Designing a minibinder against a DUF2442 domain protein

The chemical problem at this site was to satisfy several kinds of surface at once: a strand edge with backbone groups available for hydrogen bonding, charged side chains around it, and hydrophobic patches on nearby helices. The target was a DUF2442 domain-containing protein from unclassified Candidatus Hydrogenedentes. All structures and effects on binding described here were computational judgments from a structure prediction model, and none was measured.

Target sequence: MIRIVEAKAHDDYTVSLVFEDGVQGVVDLSHLKDKGLFHAWSDKTFFLSLQLGGDGALRWGEDIEICPDALYLRVTGKTPEDLFSIPIPETTHA

Starting binder, 91 residues: SLLFLLMKKLAEEIKNNIFSKGDTALVAFSVSQRTVFVETELSDEVREILRDIFVKVFGQNGITLIDETLDEYEFEDKDGNIYTVEVADAN

The two are predicted to dock like this:
């Protein structure tokens, strides 16, 4: 899995990301702010305090974490199949 | 903490079982709320896979399913602490 190596939160609930392979982009997390789990983001200072975990996950206040796996796909517009570089065997899906 | 370890294990199992089928899942959690959030493209098969993962991972730590509705799960440990899993359709 590609790790996030730099992350910065912005006032509009977007996050700028740099991945270990050099891919860069911005992910929009604003749709999550209305979910109860993320209610602490109503404090913008808390949202802006985003830190990177040692395993390359997004982390807020030792409390909230977003795993990086899907963020790479959202930044690049790729599918999991594009990410793996190996064919997903159709006969083994079942 | 135990919760962090459970959540990391849960995220790993979801990745291994969802990504390997060509789908993606955004996985997030909050320690203070004992809540896991999963956003993915839902189907009957995906729901069944996720349910089995949740039951397995929590169950390995004595945390049992006590309530289930469509796409929401509540688990309880021996001390009465409640853990919630919320699943959302990415479509």
């Amino acid at each position: 899995m590609i790790r996030i190596v730099e992350a910065k939160a912005h006032d509009d609930y977007t996050v700028s990301l740099v991945f270990e392979d050099g891919v860069q982009g911005v992910v929009d997390l604003s749709h999550l702010k209305d979910k109860g789990l993320f209610h602490a983001w109503s404090d913008k200072t808390f949202f802006l305090s985003l830190q990177l975990g040692g395993d390359g996950a997004l982390r807020w206040g030792e409390d909230i974490e977003i795993c990086p796996d899907a963020l790479y796909l959202r930044v690049t517009g790729k599918t999991p199949e594009d990410l793996f570089s190996i064919p997903i065997p159709e006969t083994t899906h079942a | 903490s135990l919760l962090f370890l459970l959540m990391k294990k849960l995220a790993e199992e979801i990745k291994n079982n969802i990504f390997s089928k060509g789908d993606t899942a955004l996985v997030a959690f909050s320690v203070s709320q004992r809540t896991v959030f999963v956003e993915t493209e839902l189907s009957d098969e995906v729901r069944e896979i996720l349910r089995d993962i949740f039951v397995k991972v929590f169950g390995q730590n004595g945390i049992t399913l006590i309530d289930e509705t469509l796409d929401e799960y509540e688990f309880e440990d021996k001390d009465g602490n409640i853990y919630t899993v919320e699943v959302a359709d990415a479509n």

In the starting model, the binder's first strand paired with the target's backbone at E65 and C67. Binder L26, A28 and F37 met a hydrophobic surface that included target L32, F38 and I66, while K8 on the first helix formed salt bridges with target D55 and E65. Each candidate was compared with the current lead, initially this design.

The first candidate combined F4L in the first helix with S30D in the first strand, and it ranked lower. Binder position 4 only grazed the target either way. S30 had hydrogen-bonded to target D63, whereas D30 put a negative charge beside that carboxylate, and neighboring binder residues lost hydrogen bonds to it too. Repulsion was a plausible cause, though the replacements were not tested separately. Neither was kept.

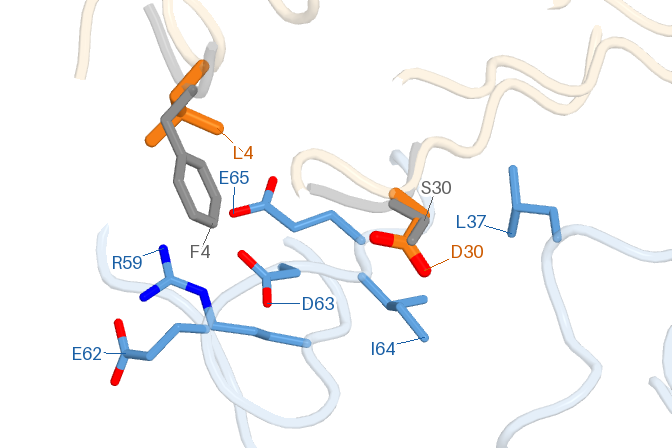
S30D and F4L near target L37, R59, D63 and E65, with old side chains in gray, new ones in orange and target residues in blue. Each close-up shows one of several predicted models, with close polar atoms joined by dashes; the text follows the consensus of the predictions, so the two can differ.

F4R and F19Y, both in the first helix, were together predicted to stabilize the complex. Where F4 had made little contact, R4 formed a salt bridge with target E65 and a hydrogen bond to the backbone of E62, despite lying near the positive R59. F19 had rested against target D69 and F84. Y19 additionally reached L73, P80 and L83 and hydrogen-bonded to the backbone of A70, as suits a ring with a polar tip. Either replacement could have supplied the gain, and both entered the current lead.

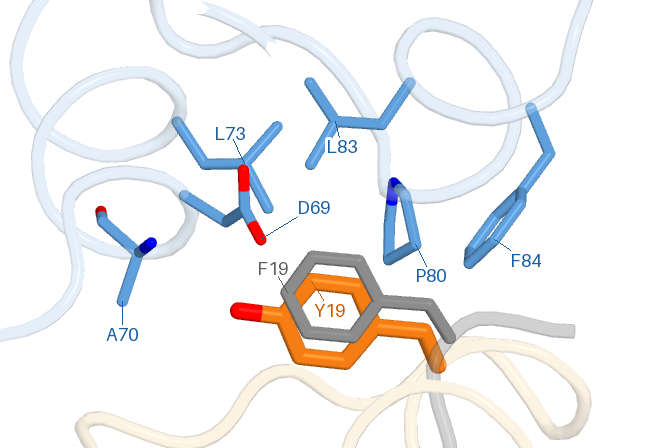
F19Y among target D69, A70, L73, P80, L83 and F84.

Y19I made the binder less likely to bind, by the model. The isoleucine lost all of the tyrosine's contacts and touched target I86 instead. A short, branched side chain apparently could not span the same patch, so Y19 stayed.

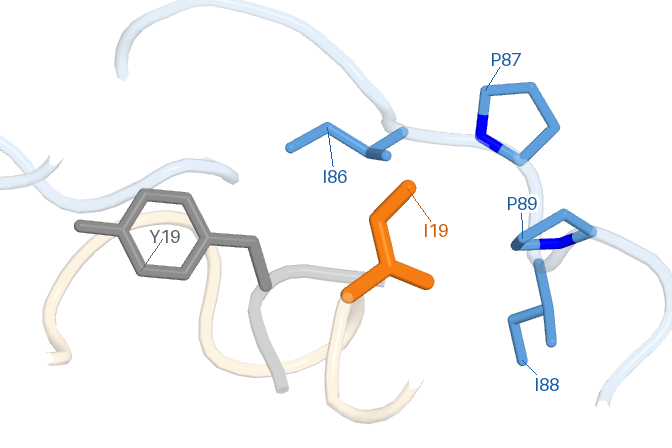
Y19I with target I86, P87, I88 and P89, the old binder laid onto the new pose.

T24K, in the loop before the first strand, was predicted to be damaging. T24 had sat against target L73 and P80. The lysine kept L73 and gained a backbone hydrogen bond to R74, but left P80, while binder Y19 lost touch with target L83 and F84. The new bond seemingly did not repay the disturbed packing, and a positive charge near R74 may have added to the cost. It was dropped.

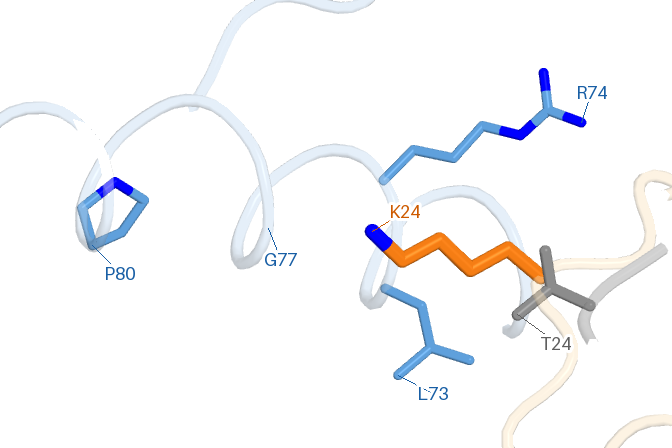
T24K beside target L73, R74, G77 and P80.

A25M, in the same loop, ranked lower and was also set aside. Both side chains merely brushed target A70, while binder Y19 lost its contact with target L83 and binder T24 its contact with P80. The added bulk may have shifted the loop without finding anything to fill.

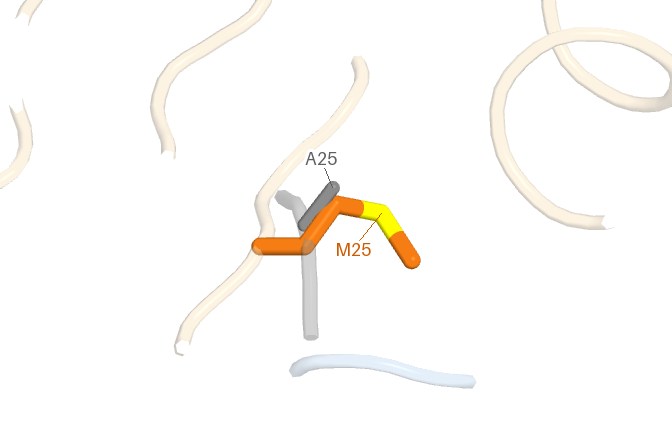
A25M, with no target residue close enough to be drawn.

The pairing of R4E with V31W, in the loop after the first strand, was predicted to destabilize the complex. E4 had no stable contact, giving up the arginine's bonds to target E62 and E65, as might be expected of an acid facing acids. W31 preserved the backbone bonds to target D63 and added a hydrogen bond to E65, but binder F29 lost its packing against E65. Charge reversal or crowding could have been responsible, and the current lead stood.

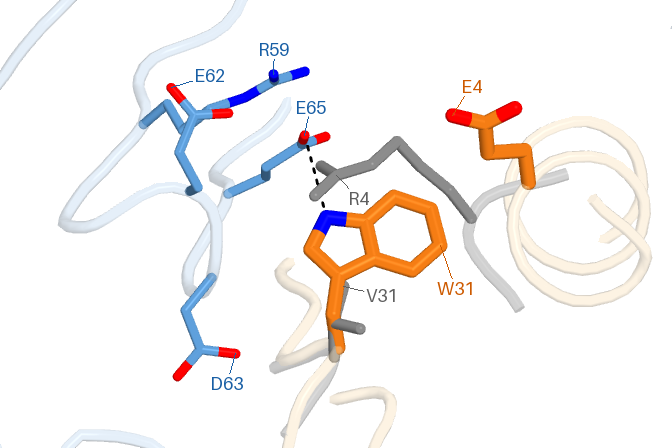
V31W and R4E near target R59, E62, D63 and E65.

D23I, in the loop before the first strand, was predicted to be advantageous. Direct contacts did not explain this, since both residues only skimmed target P80. Elsewhere, binder K15 gained contact with target C67 and binder L26 with target L32, although Y19 lost target F84 and binder E12 came near the like-charged target D55. Removing the charge or changing the loop's preferred shape may have seated the binder better. I23 joined the current lead.

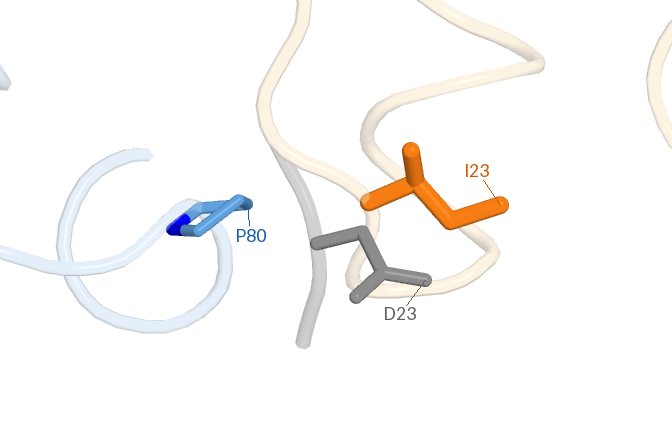
D23I near target P80.

L26M in the first strand and F37D in the second together made the binder far less likely to bind, by the model. M26 still reached target L32 and I66 but exchanged F38 for A70. Binder F37 had nestled among target L32, K35, L37 and F38, whereas the aspartate hardly reached L37 and F38. Putting a small charged group on a hydrophobic patch was the likelier culprit, though the methionine may have contributed. Both were discarded.

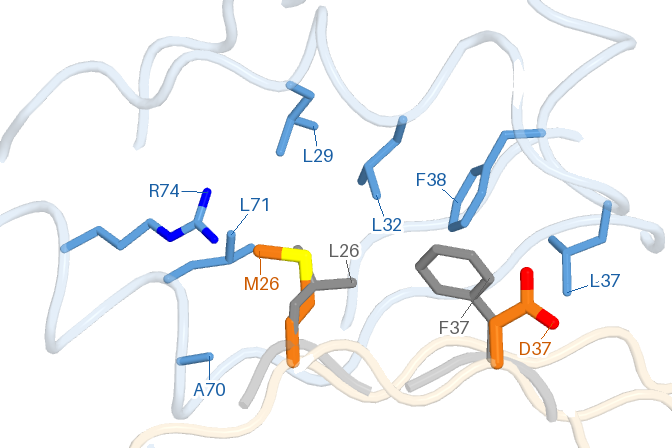
L26M and F37D with target L32, L37, F38, A70, L71 and R74.

The loop replacement T24Q was predicted to be tolerated, with no clear gain, so T24 remained. Glutamine lay against target L73 and P80 just as threonine had. Set beside the lysine result, this suggested that a longer side chain was acceptable if it stayed neutral and preserved that packing.

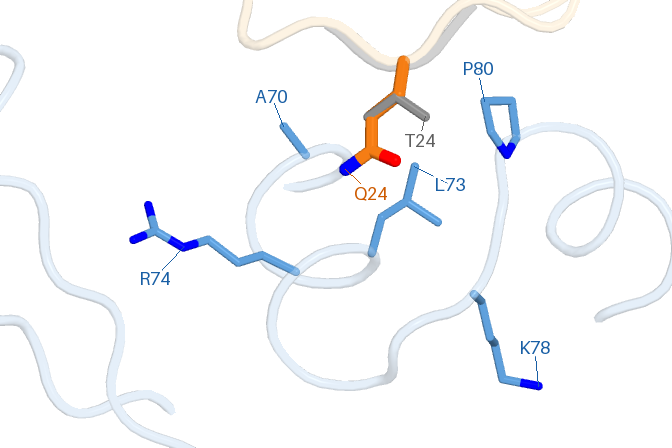
T24Q near target A70, L73, R74 and P80.

A candidate carrying I23L in the loop and S30P in the first strand ranked far lower. L23 remained on the fringe of target P80. P30 still touched target L37 and D63 but lost the serine's hydrogen bond, and binder V31 switched its backbone pairing from target D63 to E62. Proline restricts the backbone and lacks an amide hydrogen, so it probably distorted the end of the strand, although its effect was not isolated. Neither replacement was retained.

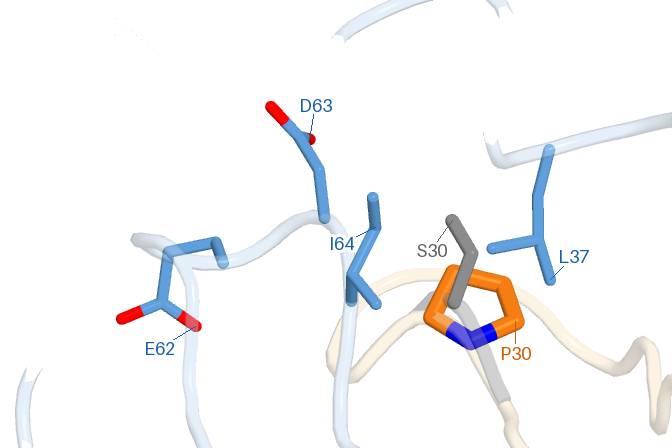
S30P beside target L37, E62, D63 and I64.

A88V, in the fifth strand, left the ranking essentially unchanged. Valine made fuller contact with target K35 than alanine had, but binder D89 lost its backbone hydrogen bond to that lysine. The effects may have canceled, and A88 stayed.

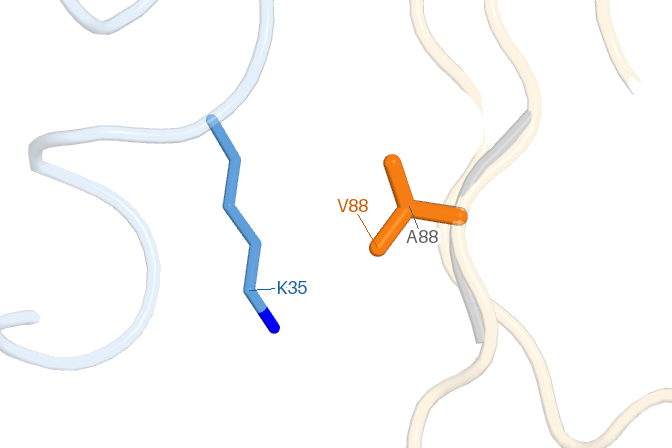
A88V next to target K35.

Y19L in the first helix with F37Y in the second strand was predicted to be tolerated. L19 kept target D69 and P80 but lost L73, L83 and the hydrogen bond to A70. Y37 still covered target L32, K35 and F38, though no longer L37. The contacts did not explain why those losses cost so little, and one replacement might have offset the other. The current lead was unchanged.

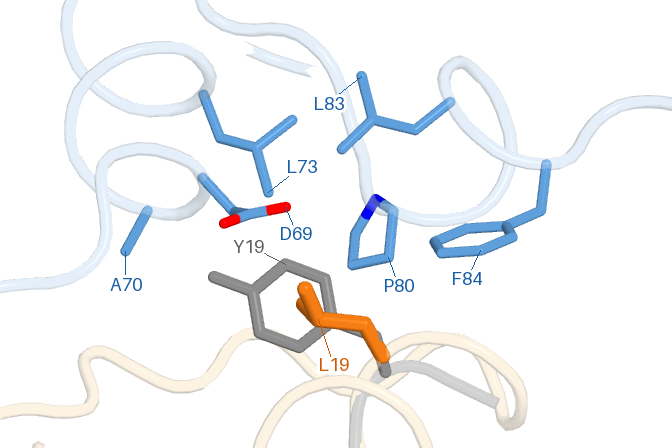
Y19L with target D69, A70, L73, P80, L83 and F84.

With V31T in the loop after the first strand, the binder was about as likely to bind as before, by the model. Threonine gave up valine's packing against target D63 but maintained the backbone hydrogen bonds, suggesting that these mattered more than hydrophobicity here. V31 was kept.

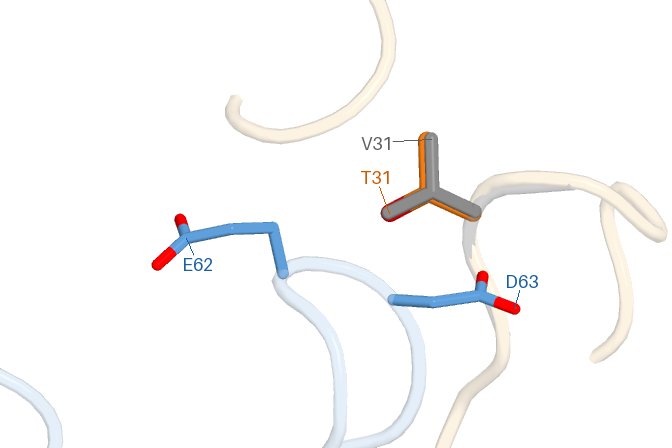
V31T beside target E62 and D63.

I23G in the loop and E86S in the fifth strand were together predicted to be damaging. Binder E86 had lain against target G36 and hydrogen-bonded to the backbone of L37, and the shorter serine held neither contact. G23 stayed peripheral, but the contact between binder K15 and target C67 that had arrived with I23 disappeared. Lost reach, a looser loop or both could have been the cause, and the pair was dropped.

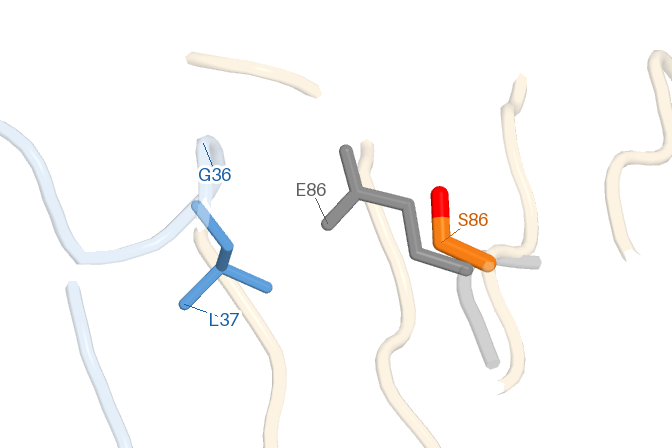
E86S near target G36 and L37.

G22I and V31H, in the loops on either side of the first strand, ranked far lower and were not adopted. G22 had been at the edge of target P80 and V31 had bonded to target D63, but the model could not place this candidate reliably, so no new contacts could be read. Glycine may have allowed a turn that isoleucine resisted, or histidine may have fitted poorly.

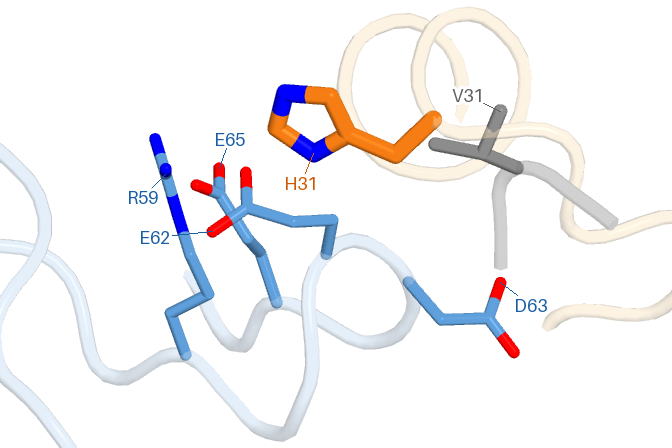
V31H with target R59, E62, D63 and E65, the variant laid onto the earlier design's pose.

Y19F, in the first helix, was predicted to destabilize the complex. Phenylalanine kept the ring's contacts and added target F84, but lost the hydrogen bond to A70, and nearby binder K15 and T24 lost target C67 and P80, respectively. The hydroxyl thus appeared useful, perhaps in positioning the ring, although the tolerated Y19L and F37Y pair showed it was not indispensable. Y19 stayed.

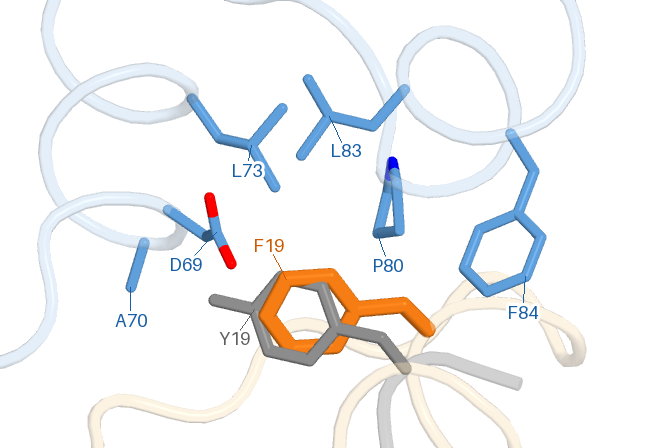
Y19F among target D69, A70, L73, P80, L83 and F84.

The best design overall carried F4R, F19Y and D23I. It ranked far higher than the start, with a confidently predicted interface. Its R4 remained near target R59 without a steady salt bridge to E65, so that earlier bond deserved some caution.

Final sequence: SLLRLLMKKLAEEIKNNIYSKGITALVAFSVSQRTVFVETELSDEVREILRDIFVKVFGQNGITLIDETLDEYEFEDKDGNIYTVEVADAN

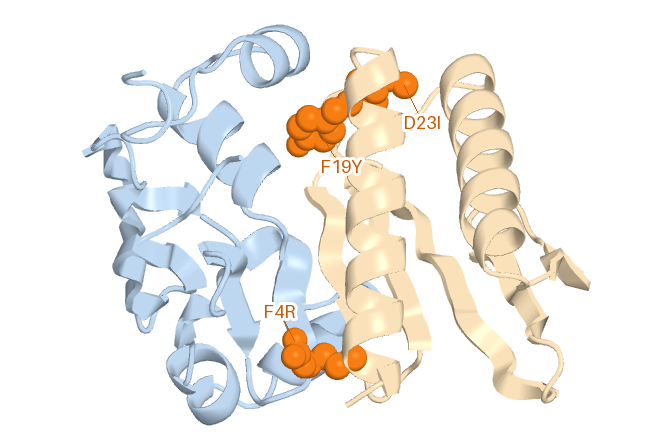
The final complex, with the target in pale blue, the binder in pale orange and side chains that differ from the start as orange spheres.

The predictions favored a binder whose V27, F29 and V31 backbone paired with target C67, E65 and D63, supported by a small, neutral hydrogen-bonding residue at 30 and a compact one at 31. They favored hydrophobic side chains at binder 26 and 28 and an aromatic ring at 37, covering target L32, F38 and I66. Tyrosine was the best-supported choice at 19, with isoleucine at 23, a neutral residue at 24, and small residues left at 22 and 25. The favored design also presented R4, K8 and K15 toward the target's acidic side and retained the reach of E86. Best avoided, with the caveat that these were tested in pairs, were acids at 4, 30 or 37, proline at 30 and bulky rings at 31. Isoleucine or phenylalanine at 19, lysine at 24 and methionine at 25 were each disfavored on their own.